This site posed a mixed chemical problem. The target was an EAL domain-containing protein from Archaea, and the surface facing the binder was mostly helical. Greasy side chains (F27, M32, F58, I62) sat close to basic ones (K56, K64, R65), with acidic D33 and D36 nearby and polar S21, S57, N60 and N61 scattered between. A binder had to bury the greasy parts without leaving the charges unanswered.

The binder was an antibody Fv, a heavy-chain and a light-chain variable domain. Residues were numbered sequentially along each chain. All structures and binding outcomes described here were computed by a prediction model, not measured. Each step was compared with the running best, and a substitution was carried forward only when it was predicted to improve on it.

Target sequence: MSTYKVVFHLYEFKRSQIALSYIHNLFDDLGMDQVDFELVLNGSGVKLMKKESRFKSFLNNIAKRGVTFAVCANSLDDLGIEEEELLDFAEIVSAGVSELVKKQNQGWAYVKP

Starting design, heavy-chain then light-chain: VH: QVQLVQSGAEVKKPGSSVKVSCKASGGIVRKFIISWVRQAPGQGLEWMGWILASKGSRNYAQKFQGRVIITADESSNTAYMELNSLKSEDTAVYYCAKDYFSLTLTGNNLSFTITFIWGQGTMVTVSS VL: DIVLTQTPLSLPVSLGDQASISCRSSQSLLDDDGTNQLHWYLQKPGQSPKLLIYKVSNRYSGVPDRFSGSGSGTDFTLKISRVEAEDLGVYFCSQVNDDLVWTFGAGTKLELK

Predicted structure:
């Protein structure tokens, strides 16, 4: 049973590297296998999950190890990004804000890098 | 400092099944990837498959599809590898290994390392 | 399907000799971050494999500096500058891909003449 549950929120694509460095610090300090982890992406943050992402190998490897990525459908529509353009492990949710509310109501800690 | 302790040696007849256990300490088995690898006497290492129980994910090497079942039990913090329809060529030492994933940040480059922590091995002998 | 080819398969030495072991990959192991997930293990009789070198050239904790690794892409080398009795055993190169499929070289047995 995990002792930590954390949801990260990436709203701006330009903050992708800072967000990933915070994920690094979290996993280095707490241990990746001690954390239930989800990244919620909305606004321009959804661009991180495109197939051409320069972080695709890293994202794929943490997804294989249990990290979930929730991508806001409304943000994809706003930016004209189709589901086929996303990395295979991206999970589309109807609204990123709703996903954040649900996780926090389930006791997940909220972090916005 | 995860440690993996495997069940003891087994002698099996052809056509039977074996279920090897891999008990974890210092970590939660459903939260990390457990891989299974075997080594026949005098031979190299052969990957069999992996499981991540928290995500319901698993992958089996094609050679073992249909014969291998990899599971994890949260209450005992133990992973299992079951191999069915045993043959003499299945005589081998069977290892579990925990995935060890670490990150390195160098300047603005984020990179990662994937290594493994191994169990002590379980000898399974299949003879008539 | 990545194949790792080790040469030689048997390497007889005298103590104090330099030893060199080659590992060639059927496909480039170069990742998006400019690194290679090519590792070297040493297996002594009756023991599980022990990590020696990770990501081509990084010595694992406690590994003496007489061990060094080099290479990139498809061609990799492990060197032992002066072989000691404790170095005898079987050396394996390994890699793991993005689907966590784990591949091993056939092994190189380092043994006394």
């Amino acid at each position: 049973m995990s002792t930590y549950k954390v949801v990260f929120h990436l709203y701006e694509f330009k903050r992708s590297q800072i967000a990933l460095s915070y994920i690094h610090n979290l996993f280095d300090d707490l241990g990746m296998d001690q954390v239930d982890f989800e990244l919620v992406l909305n606004g321009s943050g959804v661009k991180l999950m495109k197939k051409e992402s320069r972080f695709k190998s890293f994202l794929n490897n943490i997804a294989k190890r249990g990290v979930t990525f929730a991508v806001c459908a409304n943000s994809l529509d706003d930016l004209g990004i189709e589901e086929e353009e996303l990395l295979d492990f991206a999970e589309i949710v109807s609204a990123g804000v709703s996903e954040l509310v649900k996780k926090q109501n389930q006791g997940w800690a909220y972090v916005k890098p | 400092q995860v440690q993996l302790v495997q069940s003891g040696a087994e002698v099996k007849k052809p056509g039977s099944s074996v279920k090897v256990s891999c008990k974890a300490s210092g970590g939660i088995v459903r939260k990390f990837i457990i891989s299974w690898v075997r080594q026949a006497p005098g031979q190299g290492l052969e990957w069999m498959g992996w499981i991540l129980a928290s995500k319901g994910s698993r992958n089996y090497a094609q050679k073992f599809q249909g014969r291998v079942i990899i599971t994890a039990d949260e209450s005992s913090n133990t992973a299992y590898m079951e191999l069915n329809s045993l043959k003499s060529e299945d005589t081998a030492v069977y290892y579990c290994a925990k995935d060890y994933f670490s990150l390195t940040l160098t300047g603005n480059n984020l990179s990662f390392t994937i290594t493994f922590i191994w169990g002590q091995g379980t000898m399974v002998t299949v003879s008539s | 399907d990545i194949v790792l080819t080790q040469t030689p398969l048997s390497l007889p030495v005298s103590l104090g000799d330099q030893a060199s072991i080659s590992c060639r990959s059927s496909q480039s192991l170069l990742d998006d971050d400019g690194t290679n997930q090519l590792h070297w293990y040493l297996q002594k009789p009756g023991q599980s494999p022990k990590l020696l070198i990770y990501k081509v050239s990084n010595r694992y904790s406690g590994v003496p500096d007489r061990f060094s690794g080099s290479g990139s892409g498809t061609d990799f080398t492990l060197k032992i500058s002066r072989v000691e009795a404790e170095d005898l055993g079987v050396y394996f190169c390994s890699q793991v891909n993005d689907d966590l499929v784990w591949t091993f070289g056939a092994g190189t047995k380092l043994e006394l003449k």

## Step 1: light-chain D31S

Light-chain D31, in CDR-L1, hydrogen-bonded to target S57. The substitution kept a small polar group but removed the negative charge. The model said D31S left the predicted interface with the target intact, so the starting design remained the running best. S31 still hydrogen-bonded to S57, and neighbouring D98 gained a bond to it as well. The likely reading is that polarity mattered here more than charge.

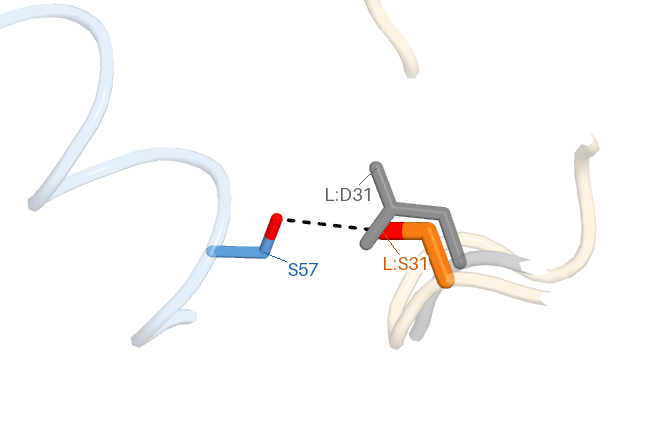
Light-chain D31S, with target residue S57; the old side chain is gray, the new one orange and the target blue. Dashes in these pictures mark polar contacts in a single prediction; the text counts only contacts that most of the models share.

## Step 2: light-chain D31Y

The same D31 was next replaced by a large aromatic residue, again starting from its hydrogen bond to S57. Flagging D31Y: predicted, probably, to be tighter than the running best. It was carried forward. Y31 lost the bond and made only slight contact with S57 and N61, but light-chain D32 now bonded to S57 and L100 reached R65. The gain perhaps came through these neighbours rather than through Y31 itself.

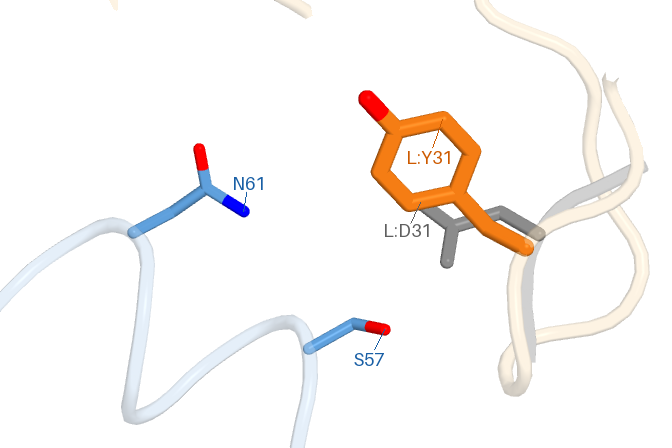
Light-chain D31Y, with target residues S57 and N61.

## Step 3: heavy-chain T104L

Heavy-chain T104, in CDR-H3, only grazed target H24. Leucine offered more greasy surface at the same place. So here's the deal with the T104L variant: it was predicted to bind the target worse, and the running best stood. L104 touched H24 no more than T104 had, while I33 and D99 of the heavy-chain gained contact with R65. The contacts do not explain the loss.

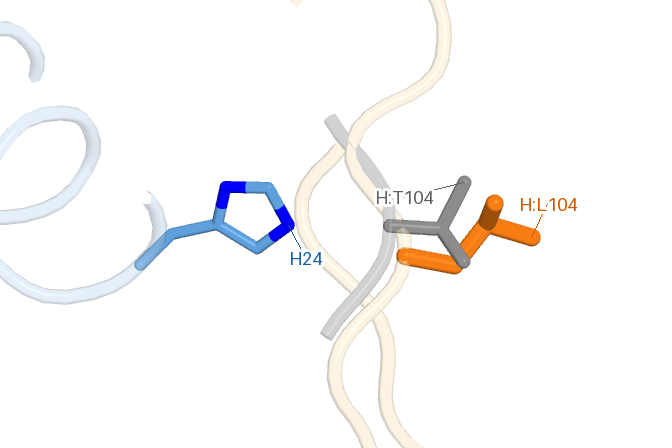
Heavy-chain T104L, with target residue H24.

## Step 4: heavy-chain K55R with light-chain D99A

Heavy-chain K55, in CDR-H2, rested against target G66. Light-chain D99, in CDR-L3, formed a salt bridge with K64. With K55R and D99A introduced together, the predicted verdict for binding was impairment, and neither was kept. R55 still lay against G66, but A99 had only a faint contact with K64. Alanine carries no charge, so the lost salt bridge is a plausible cause, though the pair was never separated.

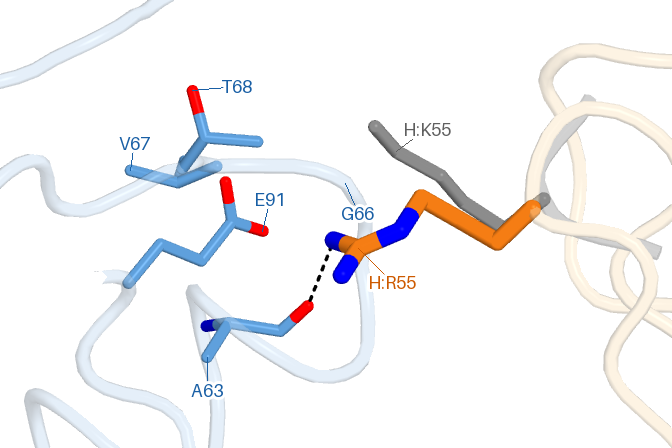
Heavy-chain K55R, with target residues A63, G66, V67, T68 and E91.

## Step 5: heavy-chain I28L with heavy-chain D99S

Heavy-chain I28, in CDR-H1, sat against target M1, and heavy-chain D99, in CDR-H3, formed a salt bridge with R65. Predicted binding after I28L and D99S: strongly reduced, tentatively. Both were dropped. The model could not place either new residue with confidence, so no new contacts can be read. Serine cannot replace the charge that D99 offered R65, which may have contributed, but the two changes cannot be told apart.

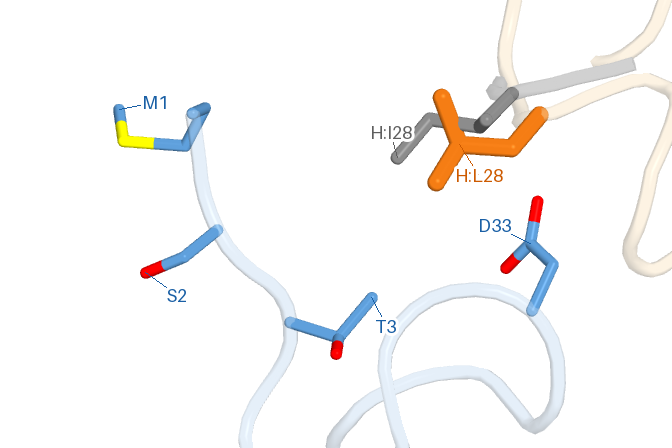
Heavy-chain I28L, with target residues M1, S2, T3 and D33.

## Step 6: heavy-chain L103I

Heavy-chain L103, in CDR-H3, nestled against target H24, F27 and F58. Isoleucine is equally greasy but branches differently. The predicted grip of the L103I variant on the target tightened, and I103 joined the running best. It kept all three neighbours, and its backbone now hydrogen-bonded to H24. That extra bond may account for the gain.

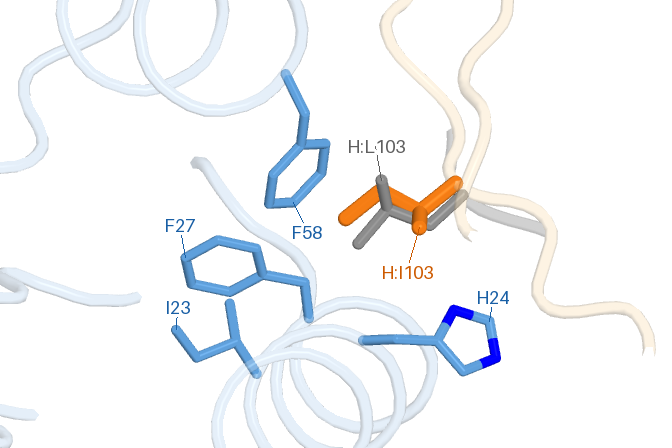
Heavy-chain L103I, with target residues I23, H24, F27 and F58.

## Step 7: light-chain D98N

Light-chain D98, in CDR-L3, hydrogen-bonded to target N61 through its side chain and to N60 through its backbone. Asparagine has nearly the same size without the charge. The model said D98N left the predicted interface with the target intact, and the running best did not change. Both bonds persisted, which suggests that the negative charge was not needed here.

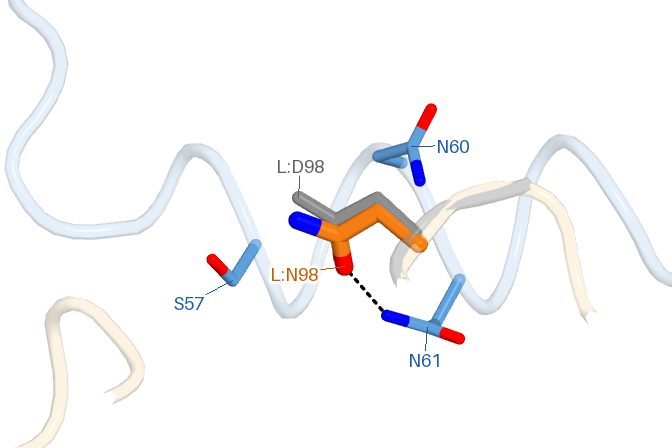
Light-chain D98N, with target residues S57, N60 and N61.

## Step 8: heavy-chain D99N with light-chain Y31L

Heavy-chain D99 held its salt bridge with target R65, and light-chain Y31, gained in step 2, lay against S57. Flagging D99N with Y31L: predicted, probably, to be far looser than the running best. Neither was kept. N99 and L31 made only weak contact with R65 and S57, and light-chain D32 and L100 lost contacts with S57 and R65. Losing the charge opposite R65 is a likely factor, but Y31L may share the blame.

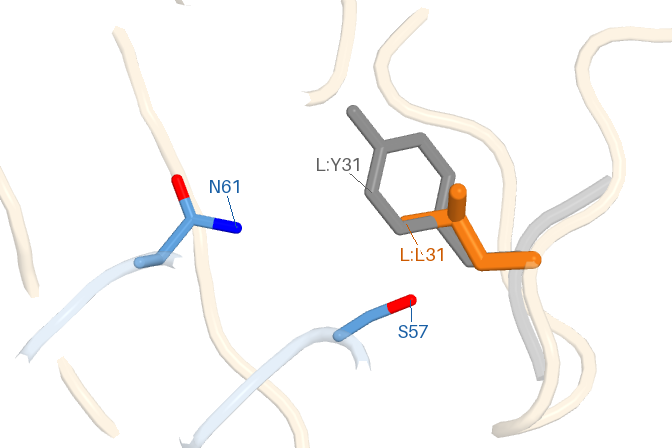
Light-chain Y31L, with target residues S57 and N61.

## Step 9: heavy-chain L110V with light-chain D98Q

Heavy-chain L110, in CDR-H3, sat against target L20 and F58, while light-chain D98 still bonded to N60 and N61. So here's the deal with the L110V and D98Q variant: it was predicted to bind the target better, and both substitutions were carried forward. V110 touched F55 and F58, and the Q98 side chain hydrogen-bonded to S57, N60 and N61. Glutamine's longer polar side chain may have helped, but credit cannot be divided between the two.

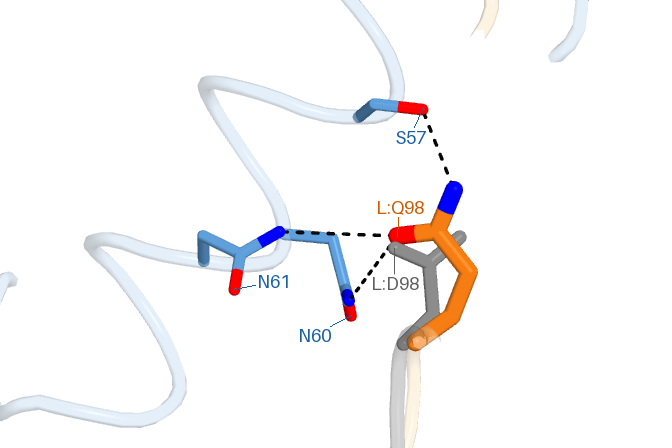
Light-chain D98Q, with target residues S57, N60 and N61.

## Step 10: heavy-chain N109M

Heavy-chain N109, in CDR-H3, brushed target Q17, R54 and F55. Methionine replaced a polar side chain with a longer, greasy one. With N109M introduced, the predicted verdict for binding was severe impairment, and N109 stayed. M109 barely met Q17, and two hydrogen bonds nearby vanished: K55 to the backbone of A63, and the backbone of N108 to R54. The bulkier side chain perhaps disturbed its surroundings.

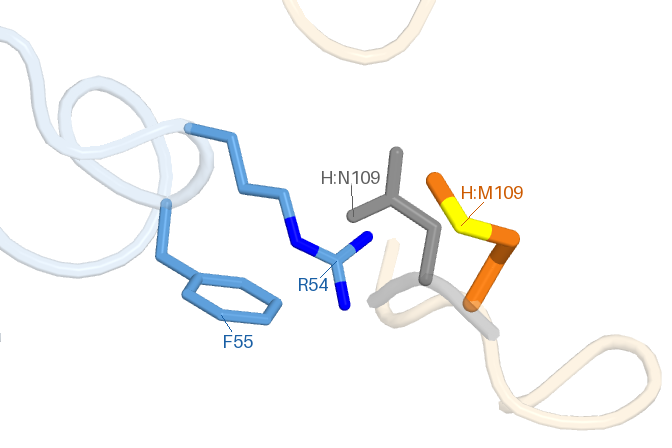
Heavy-chain N109M, with target residues R54 and F55.

## Step 11: heavy-chain I28F with heavy-chain L105N

Heavy-chain I28 had only slight contact with target M1 and T3, while L105, in CDR-H3, rested on S21 and H24. Predicted binding after I28F and L105N: strongly reduced, tentatively. The running best was kept. F28 did settle against M1, and N105 hydrogen-bonded to S21, but light-chain L100 lost K64 and R65. Polar asparagine may be a poor substitute for leucine's greasy contact, though the pairing leaves this unproven.

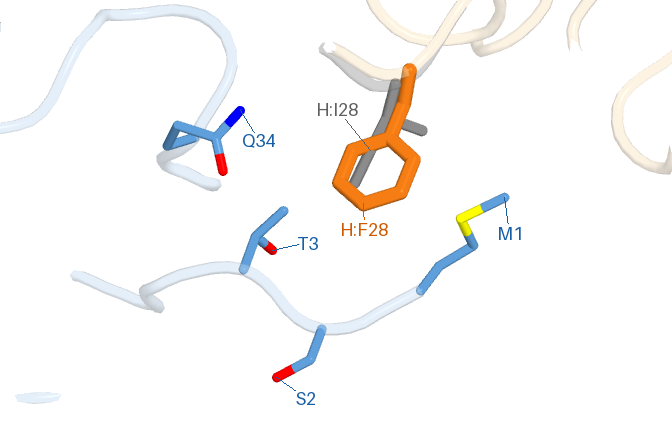
Heavy-chain I28F, with target residues M1, S2, T3 and Q34.

## Step 12: heavy-chain F101L

Heavy-chain F101, in CDR-H3, touched five target residues: M32, F58, N61, I62 and R65. Leucine was greasy too, but smaller and not aromatic. The predicted grip of the F101L variant on the target loosened, and F101 was retained. L101 reached only M32 and R65, and the backbone bond from N108 to Q17 disappeared. The smaller side chain probably could not cover the same surface.

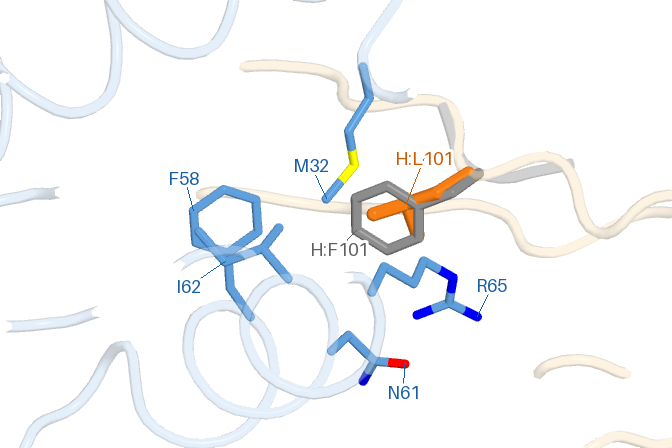
Heavy-chain F101L, with target residues M32, F58, N61, I62 and R65.

## Step 13: heavy-chain N108D with light-chain D99Y

Heavy-chain N108, in CDR-H3, used its backbone to bond to target Q17 and R54, and light-chain D99 held its salt bridge with K64. The model said N108D with D99Y greatly weakened the predicted interface with the target, so neither was kept. D108 kept only the backbone bond to R54, and Y99 barely met K64. Uncharged tyrosine could not replace the salt bridge, a likely but unisolated part of the loss.

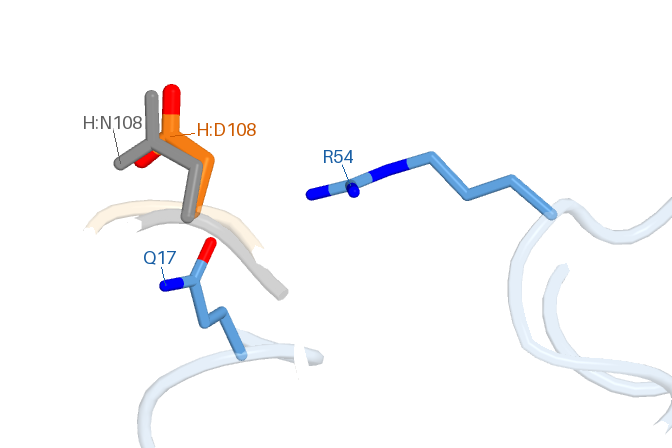
Heavy-chain N108D, with target residues Q17 and R54.

## Step 14: heavy-chain F101L with heavy-chain N108T

This step repeated F101L, at the residue touching M32, F58, N61, I62 and R65, and added N108T, where the backbone bonded to Q17 and R54. Flagging the pair: predicted, probably, to be far looser than the running best. Both were dropped. L101 again kept only M32 and R65, and T108 lost the bond to R54. Since F101L alone had cost less, N108T probably added harm.

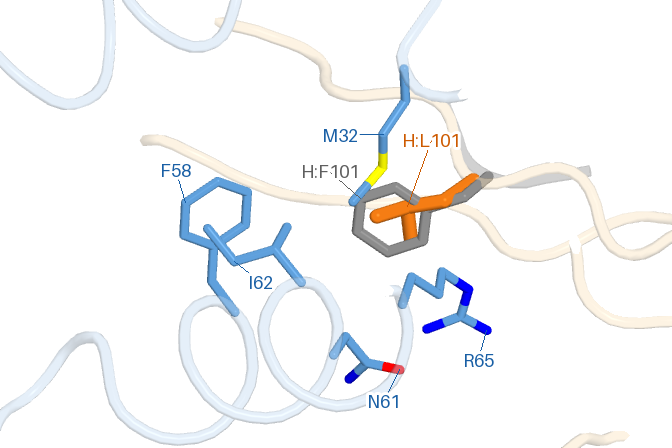
Heavy-chain F101L, with target residues M32, F58, N61, I62 and R65.

## Step 15: heavy-chain F32Y with heavy-chain V110A

Heavy-chain F32, in CDR-H1, lay against target D33, and V110 against F55 and F58. So here's the deal with the F32Y and V110A variant: it was predicted to bind the target far worse, and the running best stood. Y32 added a hydrogen bond to D33, but A110 lost F55, and F101 lost F58. Alanine's small side chain may have left too little greasy contact, though F32Y cannot be cleared.

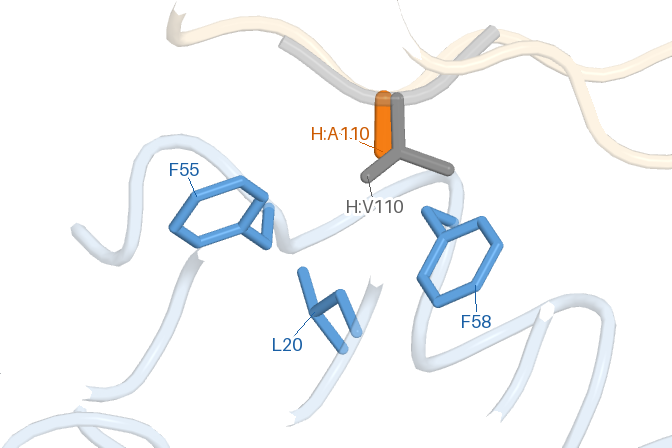
Heavy-chain V110A, with target residues L20, F55 and F58.

## Step 16: heavy-chain F112Y

Heavy-chain F112, in CDR-H3, rested against target S57, F58 and N61. Tyrosine kept the ring and added a hydroxyl. With F112Y introduced, the predicted verdict for binding was severe impairment, and F112 stayed. Yet Y112 kept all three contacts and gained a hydrogen bond to N61. Nothing in the contacts explains this result; an added bond does not guarantee a better prediction.

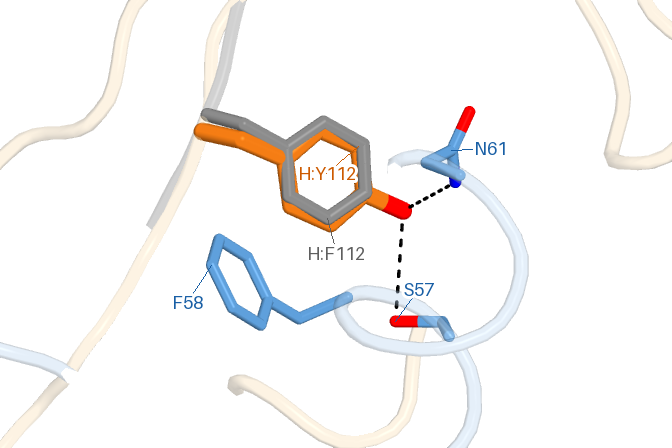
Heavy-chain F112Y, with target residues S57, F58 and N61.

## Step 17: heavy-chain F101D

F101 was tested once more, this time with a small, charged residue in place of the ring that met M32, F58, N61, I62 and R65. Predicted binding after F101D: strongly reduced, tentatively. It was not kept. The model gave D101 no reliable position, so its contacts are unknown. A negative charge probably suits greasy M32, F58 and I62 poorly.

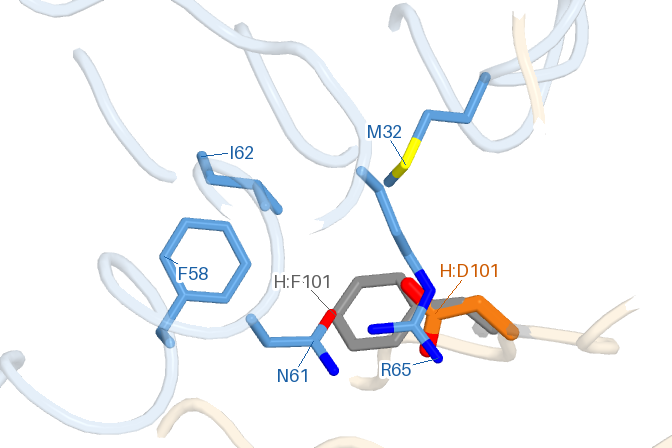
Heavy-chain F101D, with target residues M32, F58, N61, I62 and R65.

## The overall best

The best design was the one reached at step 9. It carried light-chain D31Y and D98Q with heavy-chain L103I and L110V, and was predicted to bind far better than the starting design.

Final design, heavy-chain then light-chain: VH: QVQLVQSGAEVKKPGSSVKVSCKASGGIVRKFIISWVRQAPGQGLEWMGWILASKGSRNYAQKFQGRVIITADESSNTAYMELNSLKSEDTAVYYCAKDYFSITLTGNNVSFTITFIWGQGTMVTVSS VL: DIVLTQTPLSLPVSLGDQASISCRSSQSLLYDDGTNQLHWYLQKPGQSPKLLIYKVSNRYSGVPDRFSGSGSGTDFTLKISRVEAEDLGVYFCSQVNQDLVWTFGAGTKLELK

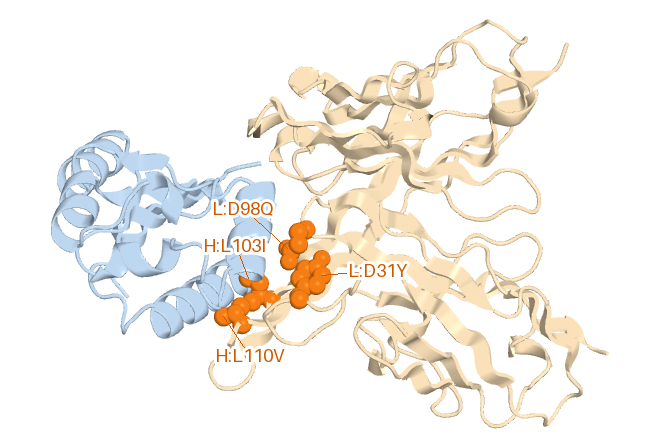
The whole final complex, with the target pale blue, the binder pale orange and the side chains that differ from the start as orange spheres.

## What this target wants from a binder

The predictions favored a greasy CDR-H3 centred on F58. Heavy-chain F101 was the clearest case: leucine was worse and aspartate far worse, so a large aromatic is the choice there. F112 should stay phenylalanine, although the penalty for tyrosine is unexplained. Isoleucine was preferred to leucine at 103. Valine at 110 arrived with a gain and alanine with a large loss, but both came in pairs.

Around that core, the predictions favored acids facing the basic residues: heavy-chain D99 toward R65 and light-chain D99 toward K64. Every uncharged replacement at either position came with a loss, though always alongside a second change. On the light-chain, tyrosine suited position 31, while position 98 needed polarity rather than charge, with glutamine the leading candidate.

What to avoid, by the same predictions, is extra grease at the heavy-chain loop positions T104 and N109. N108 is also best left alone, since both replacements there came with large losses, again in pairs.